Shaping a nanobody against a Paenibacillaceae flagellar protein

The target is a flagellar protein from Paenibacillaceae, or possibly one domain of it. Its binding site spans two loops and the neighbouring helices and strands, mixing acidic and hydrophobic side chains.

Target sequence: MANYHICAFCGNLHEKADYRNMCKSCEGMYQKIRDVVVARPDTIVLEISNQTGVSVSRIISFVKNGYFSMTEGTIEVLK

Starting nanobody: EVQLLESGGGEVQPGGSLRLSCAASGFTISSYTMSWYRQAPGKQREWVSVIKRDGRIFYAESVKGRFTISRDNAKNTLYLQMSSLRAEDTAVYYCAKRSLPSEFFYSRYWGQGTLVTVKP

This is the structural model for those sequences.
Amino acid sequence: MANYHICAFCGNLHEKADYRNMCKSCEGMYQKIRDVVVARPDTIVLEISNQTGVSVSRIISFVKNGYFSMTEGTIEVLK
Amino acid sequence: EVQLLESGGGEVQPGGSLRLSCAASGFTISSYTMSWYRQAPGKQREWVSVIKRDGRIFYAESVKGRFTISRDNAKNTLYLQMSSLRAEDTAVYYCAKRSLPSEFFYSRYWGQGTLVTVKP
């Protein structure tokens, strides 16, 4: 039986695929952002968007939902 | 007018050390995030190190443990102390200033660069 949930970030219906209550698309976007900012913490939001293909508005949504913090146009992983 | 003037580059043997300086004018370096980038011949400019306005410091993995970023607020100067230099560190090194209020806007001011050559 397929389990469908509303994604906590995008509001779309999806099959539950992990323990974070995110759809696979949103989880993928999170991981792309995280990989960039861990490797290159001087990367500003627009550069993150260009490098990952994730829109600036979506990146800001991750910040507003508490998955990252933002300082001086850069993104940091929370502890 | 914002100006960044890098100096201290030169030729050095593998395993040697150099200290790069970036004299800033037109702004107070402690009020901005400051960084070092480098560009080897035929390659894209790459990030080396950053010192954030709040003092937190980060390094690219390839230079961690060998390079130290610092600033002298009295002299309005950013430094990069390089040690255990290797051939792959050969590049033009650039100082960069983050603009205000560019929270979402892609903006850095760059110096003219200083050449570091690591030769046997």
């Amino acid at each position: 039986m397929a389990n469908y949930h509303i994604c906590a970030f995008c509001g779309n219906l999806h099959e539950k695929a992990d323990y974070r209550n995110m759809c696979k698309s949103c989880e993928g976007m999170y991981q792309k952002i995280r990989d960039v900012v861990v490797a290159r913490p001087d990367t500003i939001v627009l550069e993150i968007s260009n490098q990952t293909g994730v829109s600036v508005s979506r990146i800001i949504s991750f910040v507003k939902n508490g998955y990252f913090s933002m300082t001086e146009g850069t993104i940091e992983v929370l502890k | 007018e914002v100006q960044l003037l890098e100096s201290g580059g030169g030729e050095v043997q593998p395993g040697g050390s150099l200290r790069l300086s970036c004299a800033a004018s037109g702004f107070t370096i402690s009020s901005y995030t400051m960084s070092w980038y480098r560009q080897a011949p035929g390659k894209q400019r790459e990030w080396v190190s950053v010192i954030k306005r709040d003092g937190r410091i980060f390094y690219a993995e390839s230079v961690k443990g060998r390079f130290t970023i610092s600033r002298d607020n009295a002299k309005n100067t950013l430094y990069l102390q390089m040690s255990s230099l290797r051939a792959e560190d050969t590049a033009v090194y650039y100082c960069a200033k983050r603009s205000l209020p560019s929270e979402f806007f892609y903006s850095r001011y760059w110096g003219q660069g200083t050449l570091v050559t690591v030769k046997p």

Every structure and binding outcome here is computed, and nothing has been measured. Numbering runs sequentially along each chain, with no antibody scheme. Target residues are always labelled as such, and all others belong to the binder. Each step mutates the parent sequence, the best design so far, and only a predicted improvement is carried forward.

The first step is Arg98Asn, in the CDR3 loop, and binding-wise the variant is predicted to be impaired. Arg98 forms a salt bridge with target Asp42, hydrogen bonds to the backbone of target Asp42 and Glu72, and rests against target Ile44. The variant cannot be placed reliably on the target, but a short, neutral asparagine plausibly lacks the reach and charge for this acidic spot.

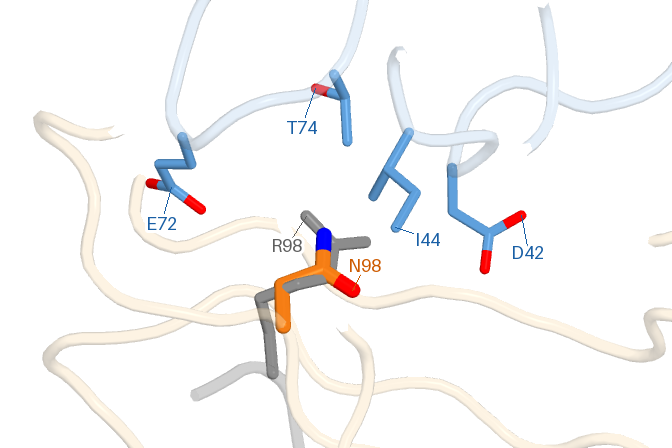
Arg98Asn, with the old side chain in gray, the new one in orange, and target Asp42, Ile44, Glu72 and Thr74 in blue. In every panel, a dashed line is a polar contact in that particular model; only those that persist from model to model count as bonds in the text.

It seems from the prediction that the Thr33Ser/Lys52Arg/Arg53Ser/Phe104Pro variant binds about as strongly as the parent sequence. Ser33 adds a backbone hydrogen bond to target Glu72, while Ser53 trades a salt bridge with that residue for a hydrogen bond. Arg52 keeps the salt bridge to target Glu76, and position 104 only grazes the target either way. Gains and losses may cancel.

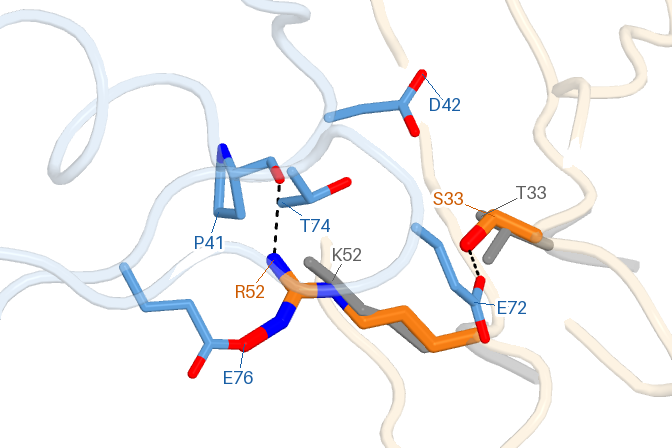
Lys52Arg and Thr33Ser beside target Pro41, Asp42, Glu72, Thr74 and Glu76.

Carrying Thr33Ser alone, the binder is improved in predicted binding relative to the parent sequence. This CDR1 position keeps its hydrogen bond to target Glu72 and adds a backbone one, and Lys52 gains a hydrogen bond to the backbone of target Pro41. Removing threonine's methyl group may let the loop settle closer. Ser33 is carried forward.

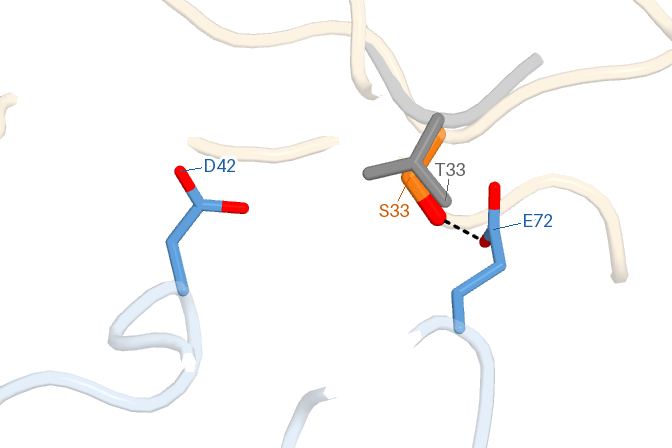
Thr33Ser beside target Asp42 and Glu72.

After Ile29Phe/Tyr32Arg/Arg53Asn/Leu100Ser, the binder is expected to gain affinity over the parent sequence. Positions 29 and 100 make no lasting contact before or after, position 32 still only brushes target Glu72, and Asn53 touches that residue more lightly than arginine does. Elsewhere, Arg98 gains a salt bridge to target Glu72, and framework Tyr37 packs against target Asp42. The benefit may be indirect, and no single mutation can be credited. All four join the parent sequence.

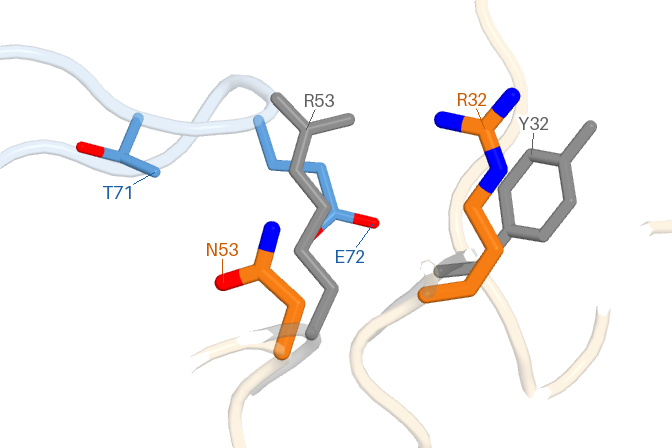
Arg53Asn and Tyr32Arg near target Thr71 and Glu72.

With Ser33Tyr/Tyr106Lys, the design is predicted to rank far below the parent sequence as a binder. Tyr33 spreads over target Thr71, Glu72 and Thr74, while Lys106, in CDR3, gives up the ring's contact with target Ile44. Lys52 loses its hydrogen bonds to target Pro41 and Thr74, and Arg98 its salt bridge to target Glu72. A bulky residue at 33 may make its own contacts at its neighbours' expense.

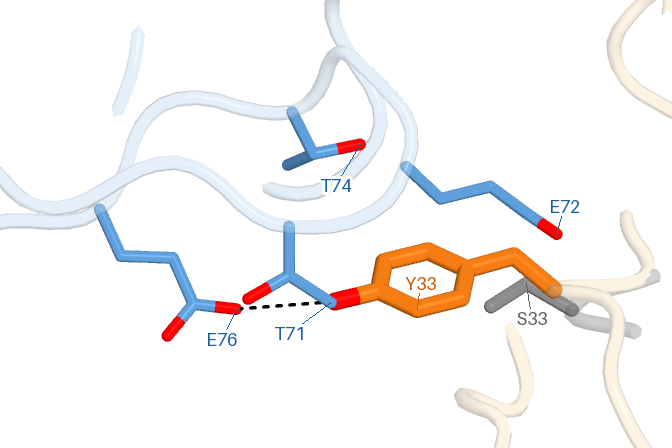
Ser33Tyr among target Thr71, Glu72, Thr74 and Glu76.

What is modelled next is Ser107Phe, and it appears to leave binding unaffected. Both side chains merely skim target Ile44, so the added hydrophobic ring probably finds little surface to bury at this CDR3 position.

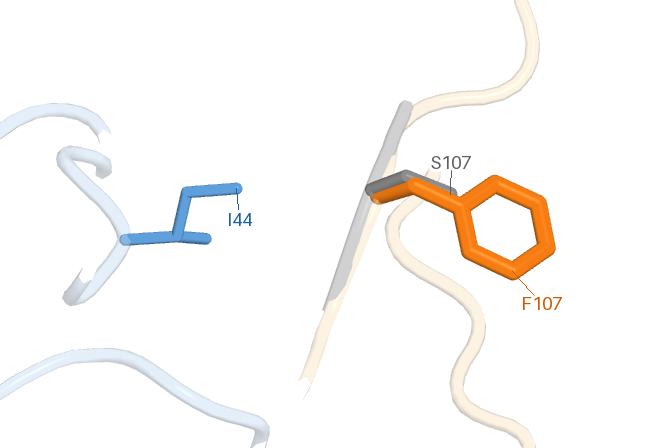
Ser107Phe near target Ile44.

In terms of binding, the Asn53Ser/Arg98Pro variant is predicted to be severely impaired. Ser53 gains a hydrogen bond to target Glu72, but Pro98 retains only the contact with target Thr74, giving up the salt bridges to target Asp42 and Glu72. Tyr106 also slips off target Ile44 and Glu72. Proline has neither a charge nor a hydrogen bond donor, which makes it the likelier cause.

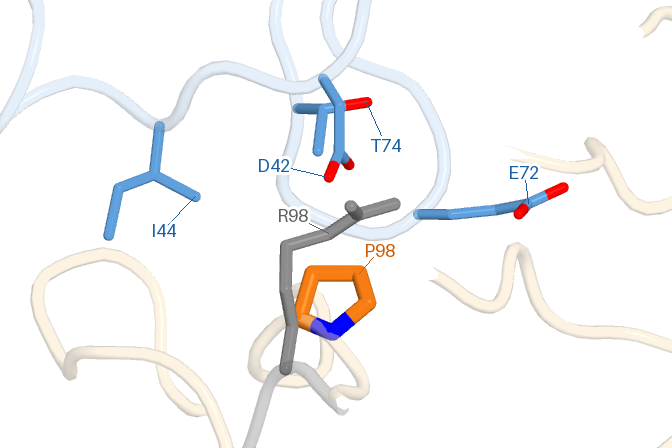
Arg98Pro with target Asp42, Ile44, Glu72 and Thr74.

The Arg32Lys/Ser33Tyr/Tyr106Thr/Ser107Tyr variant seems, as modelled, to bind far less strongly than the parent sequence. Lys32 gains a salt bridge to target Glu72, but positions 33 and 106 lose their hold on that residue, and Tyr107 stays peripheral. Tyr33 again lies against target Thr74 while Lys52 loses the same hydrogen bonds, which supports crowding without isolating it.

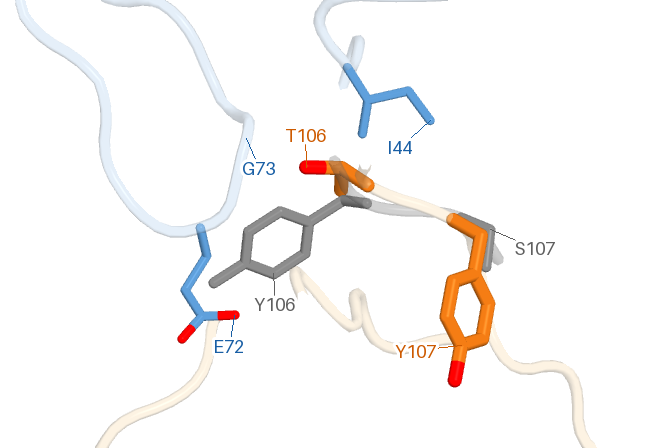
Tyr106Thr and Ser107Tyr beside target Ile44, Glu72 and Gly73.

Carrying Arg32Val, the binder is unchanged in predicted binding relative to the parent sequence. Either residue only brushes target Glu72, suggesting that a positive charge here adds little. The Lys52 bond to target Pro41 and a Phe104 contact with target Met70 disappear without evident cost.

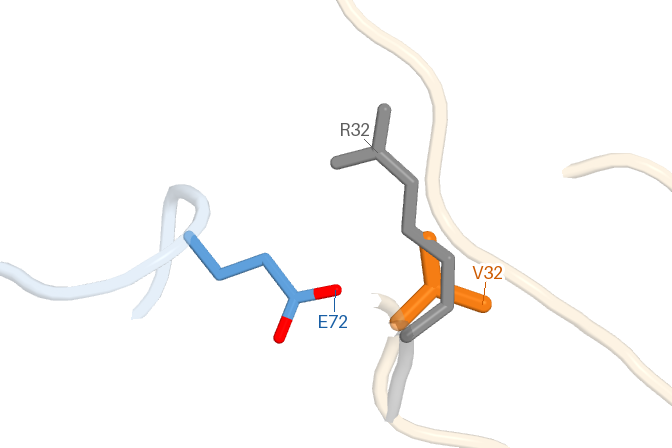
Arg32Val near target Glu72.

After Val50Lys/Asn53Ser/Arg98Pro/Tyr106Arg, the binder is expected to match the parent sequence in affinity. Pro98 again forfeits the salt bridges, and Ser53 and Arg106 make little or no contact. However, where Val50 in CDR2 simply rests against target Asp42, Lys50 forms a salt bridge with it and hydrogen bonds to target Thr74 and the backbone of target Pro41. Since Asn53Ser/Arg98Pro alone fares so poorly, Lys50 may be supplying the missing charge from another loop, although Arg106 could also contribute.

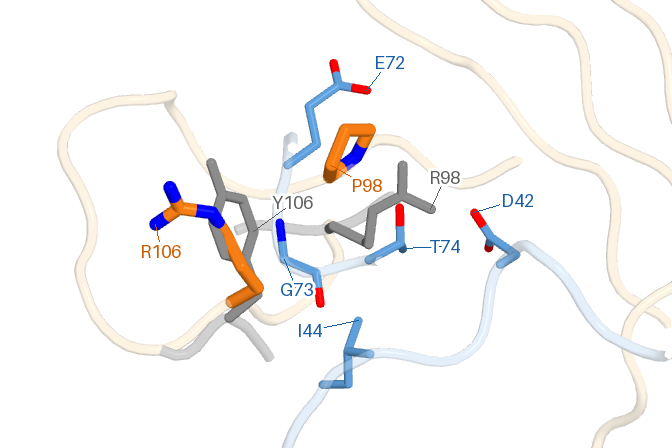
Arg98Pro and Tyr106Arg with target Asp42, Ile44, Glu72, Gly73 and Thr74.

With Ser31Lys/Arg32Asn/Arg56His/Arg108Lys, the design likely ranks far below the parent sequence in computed binding. No dependable complex emerges, so only the old contacts offer clues. Positions 31 and 32 are marginal, whereas Arg56 pairs with target Glu76 and Arg108 with target Asp42 and Glu47. A mostly neutral histidine and a shorter lysine may not sustain those salt bridges.

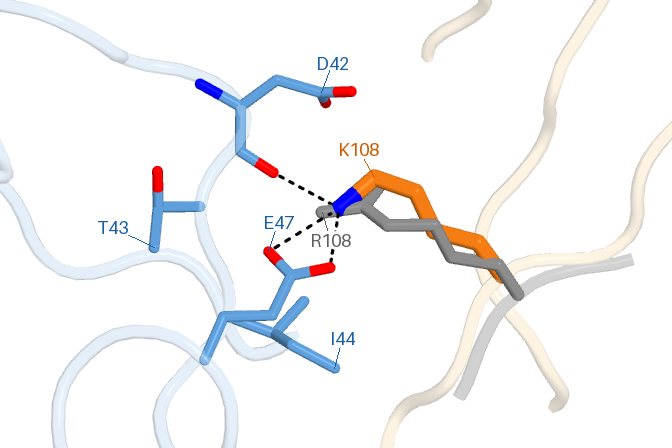
Arg108Lys with target Asp42, Thr43, Ile44 and Glu47.

The next model carries Arg32Glu/Arg98Lys/Tyr106His/Ser107Asp, which appears to impair binding. Glu32 puts a negative charge close to target Glu72, and Lys98 keeps the salt bridge to target Asp42 but not the one to target Glu72. His106 preserves tyrosine's packing partners, and Asp107 hardly touches the target. Charge repulsion and the lost salt bridge are both plausible causes.

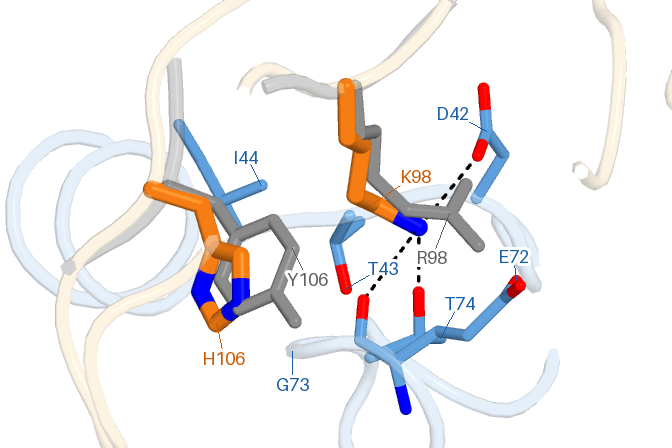
Arg98Lys and Tyr106His with target Asp42, Ile44, Glu72, Gly73 and Thr74.

Binding-wise, the Arg32Tyr/Arg98Pro/Phe104Asp/Phe105Pro variant is predicted to be greatly impaired. Its position on the target is too uncertain to read. In the parent sequence, Phe104 lies against target Ile60 and Met70, and Phe105 against target Val56. Aspartate suits that hydrophobic patch poorly, the prolines may distort CDR3, and nothing replaces the charge of Arg98.

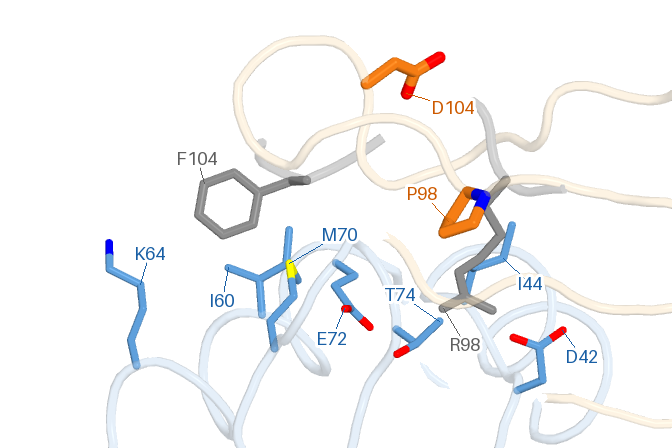
Arg98Pro and Phe104Asp with target Asp42, Ile44, Ile60, Lys64, Met70 and Glu72.

It seems from the model that the Ser33His/Tyr106His variant binds much less strongly than the parent sequence. His33 keeps the backbone hydrogen bond to target Glu72 and reaches target Thr71, but loses serine's other bond, while His106 leaves target Ile44. The Lys52 bond to target Thr74 and the Arg98 salt bridge to target Glu72 also go, echoing Ser33Tyr/Tyr106Lys.

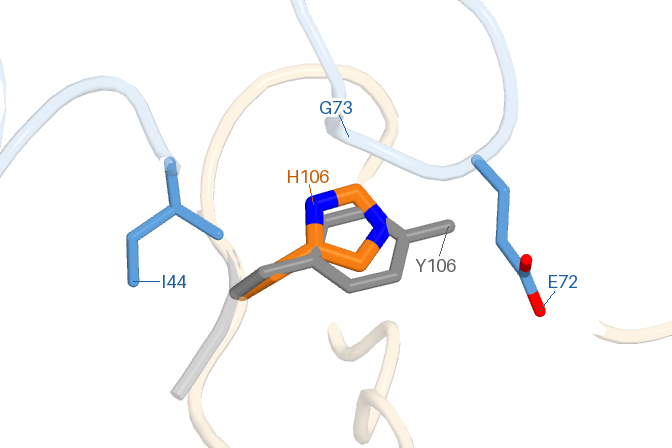
Tyr106His beside target Ile44, Glu72 and Gly73.

Carrying Pro101Leu/Phe105Met, the binder improves on the parent sequence in predicted binding. Met105 keeps the contact with target Val56 and adds target Val45, perhaps because a flexible side chain fits these valines better than a rigid ring. Position 101 has no persistent contact either way, though losing proline could relax CDR3. Asn53 also gains a hydrogen bond to target Glu72, and Phe104 reaches target Lys64. Both mutations are carried forward, their separate contributions unknown.

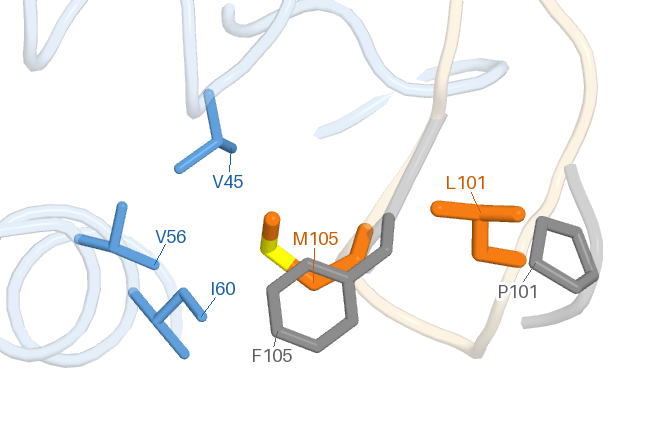
Phe105Met and Pro101Leu with target Val45, Val56 and Ile60.

After Tyr106Gly, the binder is expected to show a large loss in affinity relative to the parent sequence. Tyrosine covers target Ile44, Glu72 and Gly73, spanning both loops of the site, whereas glycine scarcely reaches target Ile44. The contacts just gained by Asn53, Phe104 and Met105 vanish too. Beyond removing the ring, glycine may leave CDR3 too flexible.

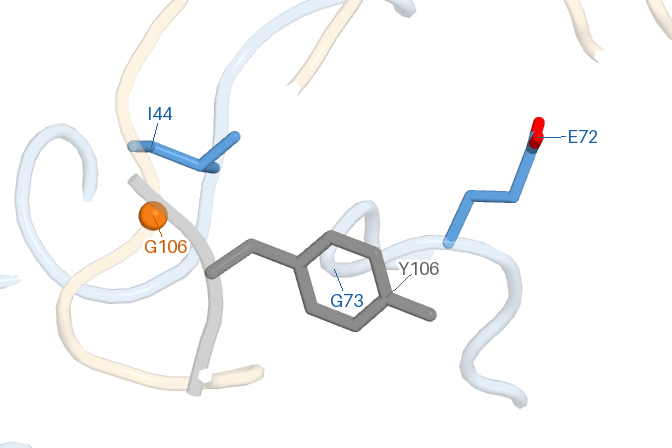
Tyr106Gly beside target Ile44, Glu72 and Gly73.

With Asn53Lys/Arg98Tyr, the design is predicted to rank below the parent sequence as a binder. Tyr98 fills the space among target Asp42, Ile44, Glu72 and Thr74 but forms no salt bridges. Lys53 drops the hydrogen bond to target Glu72, and Lys52 loses its pairing with target Glu76. Packing alone seems a poor substitute for charge between these acids.

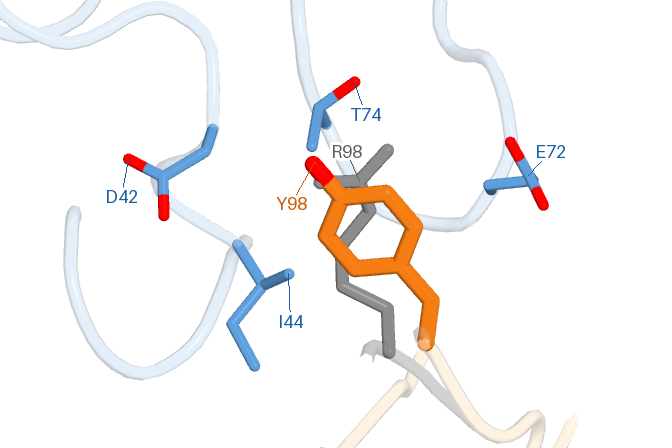
Arg98Tyr among target Asp42, Ile44, Glu72 and Thr74.

Modelled in this step is Ser33Gly/Tyr106Ser, and it appears to leave binding about the same. Gly33 keeps the backbone hydrogen bond to target Glu72, and Ser106 still packs against target Ile44, though no longer against target Glu72 or Gly73. The ring is thus dispensable in this combination, and the contacts do not fully explain the contrast with Tyr106Gly.

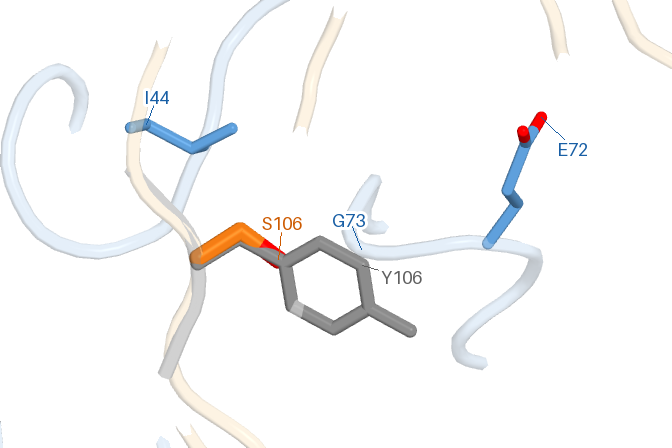
Tyr106Ser beside target Ile44, Glu72 and Gly73.

As for binding, the Ser35Tyr/Val50Asn/Arg56Tyr/Arg98Tyr variant is predicted to be heavily impaired, and it yields no trustworthy bound structure. Ser35, Val50 and Arg98 all meet target Asp42 in the parent sequence, through a hydrogen bond, packing and a salt bridge respectively. Tyrosines probably crowd this spot, and Tyr56 cannot form arginine's salt bridge to target Glu76.

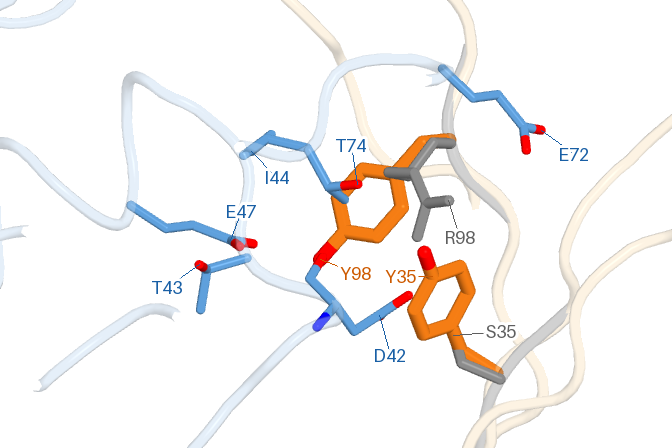
Arg98Tyr and Ser35Tyr laid onto the parent's pose, with target Asp42, Ile44, Glu47, Glu72 and Thr74.

The best design overall is the one produced by the Pro101Leu/Phe105Met step, and it carries Ile29Phe/Tyr32Arg/Thr33Ser/Arg53Asn/Leu100Ser/Pro101Leu/Phe105Met. It is predicted to bind far better than the starting nanobody, with moderate confidence in the modelled interface.

Final sequence: EVQLLESGGGEVQPGGSLRLSCAASGFTFSSRSMSWYRQAPGKQREWVSVIKNDGRIFYAESVKGRFTISRDNAKNTLYLQMSSLRAEDTAVYYCAKRSSLSEFMYSRYWGQGTLVTVKP

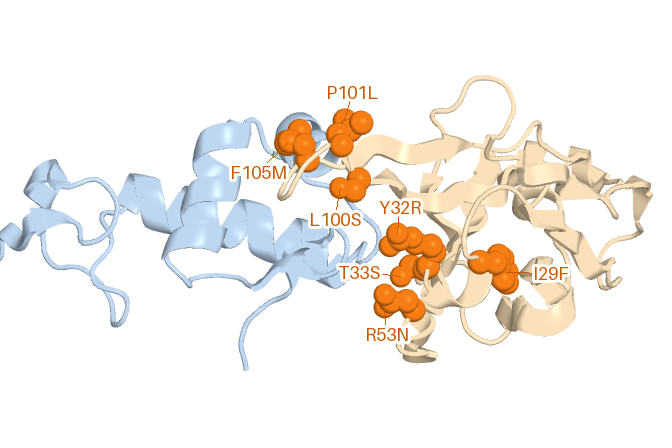
The final complex, with the target in pale blue, the binder in pale orange and side chains that differ from the start as orange spheres.

Against this target, the predictions favor positive side chains that reach its acids: Arg98 between target Asp42 and Glu72, Arg108 at target Asp42 and Glu47, and Lys52 and Arg56 at target Glu76. Of these, only Arg98 is tested alone, and its loss is tolerated only in the variant where Lys50 also reaches target Asp42. Ser35, Tyr37, Trp47, Val50 and Phe58 complete the cradle around target Pro41 and Asp42.

The predictions also favor a small residue at 33, where serine outperforms threonine, and hydrophobic residues at 104 and 105 for the patch formed by target Val45, Val56, Ile60 and Met70. Tyrosine is the best supported choice at 106, although serine and arginine are tolerated in particular combinations, while positions 32 and 107 allow more freedom. They disfavor glycine at 106 and an uncompensated loss of charge at 98. On the weaker evidence of combined mutations, they also disfavor rings at 33 or 35, acids at 32 or 104, and replacing Arg56 and Arg108 together.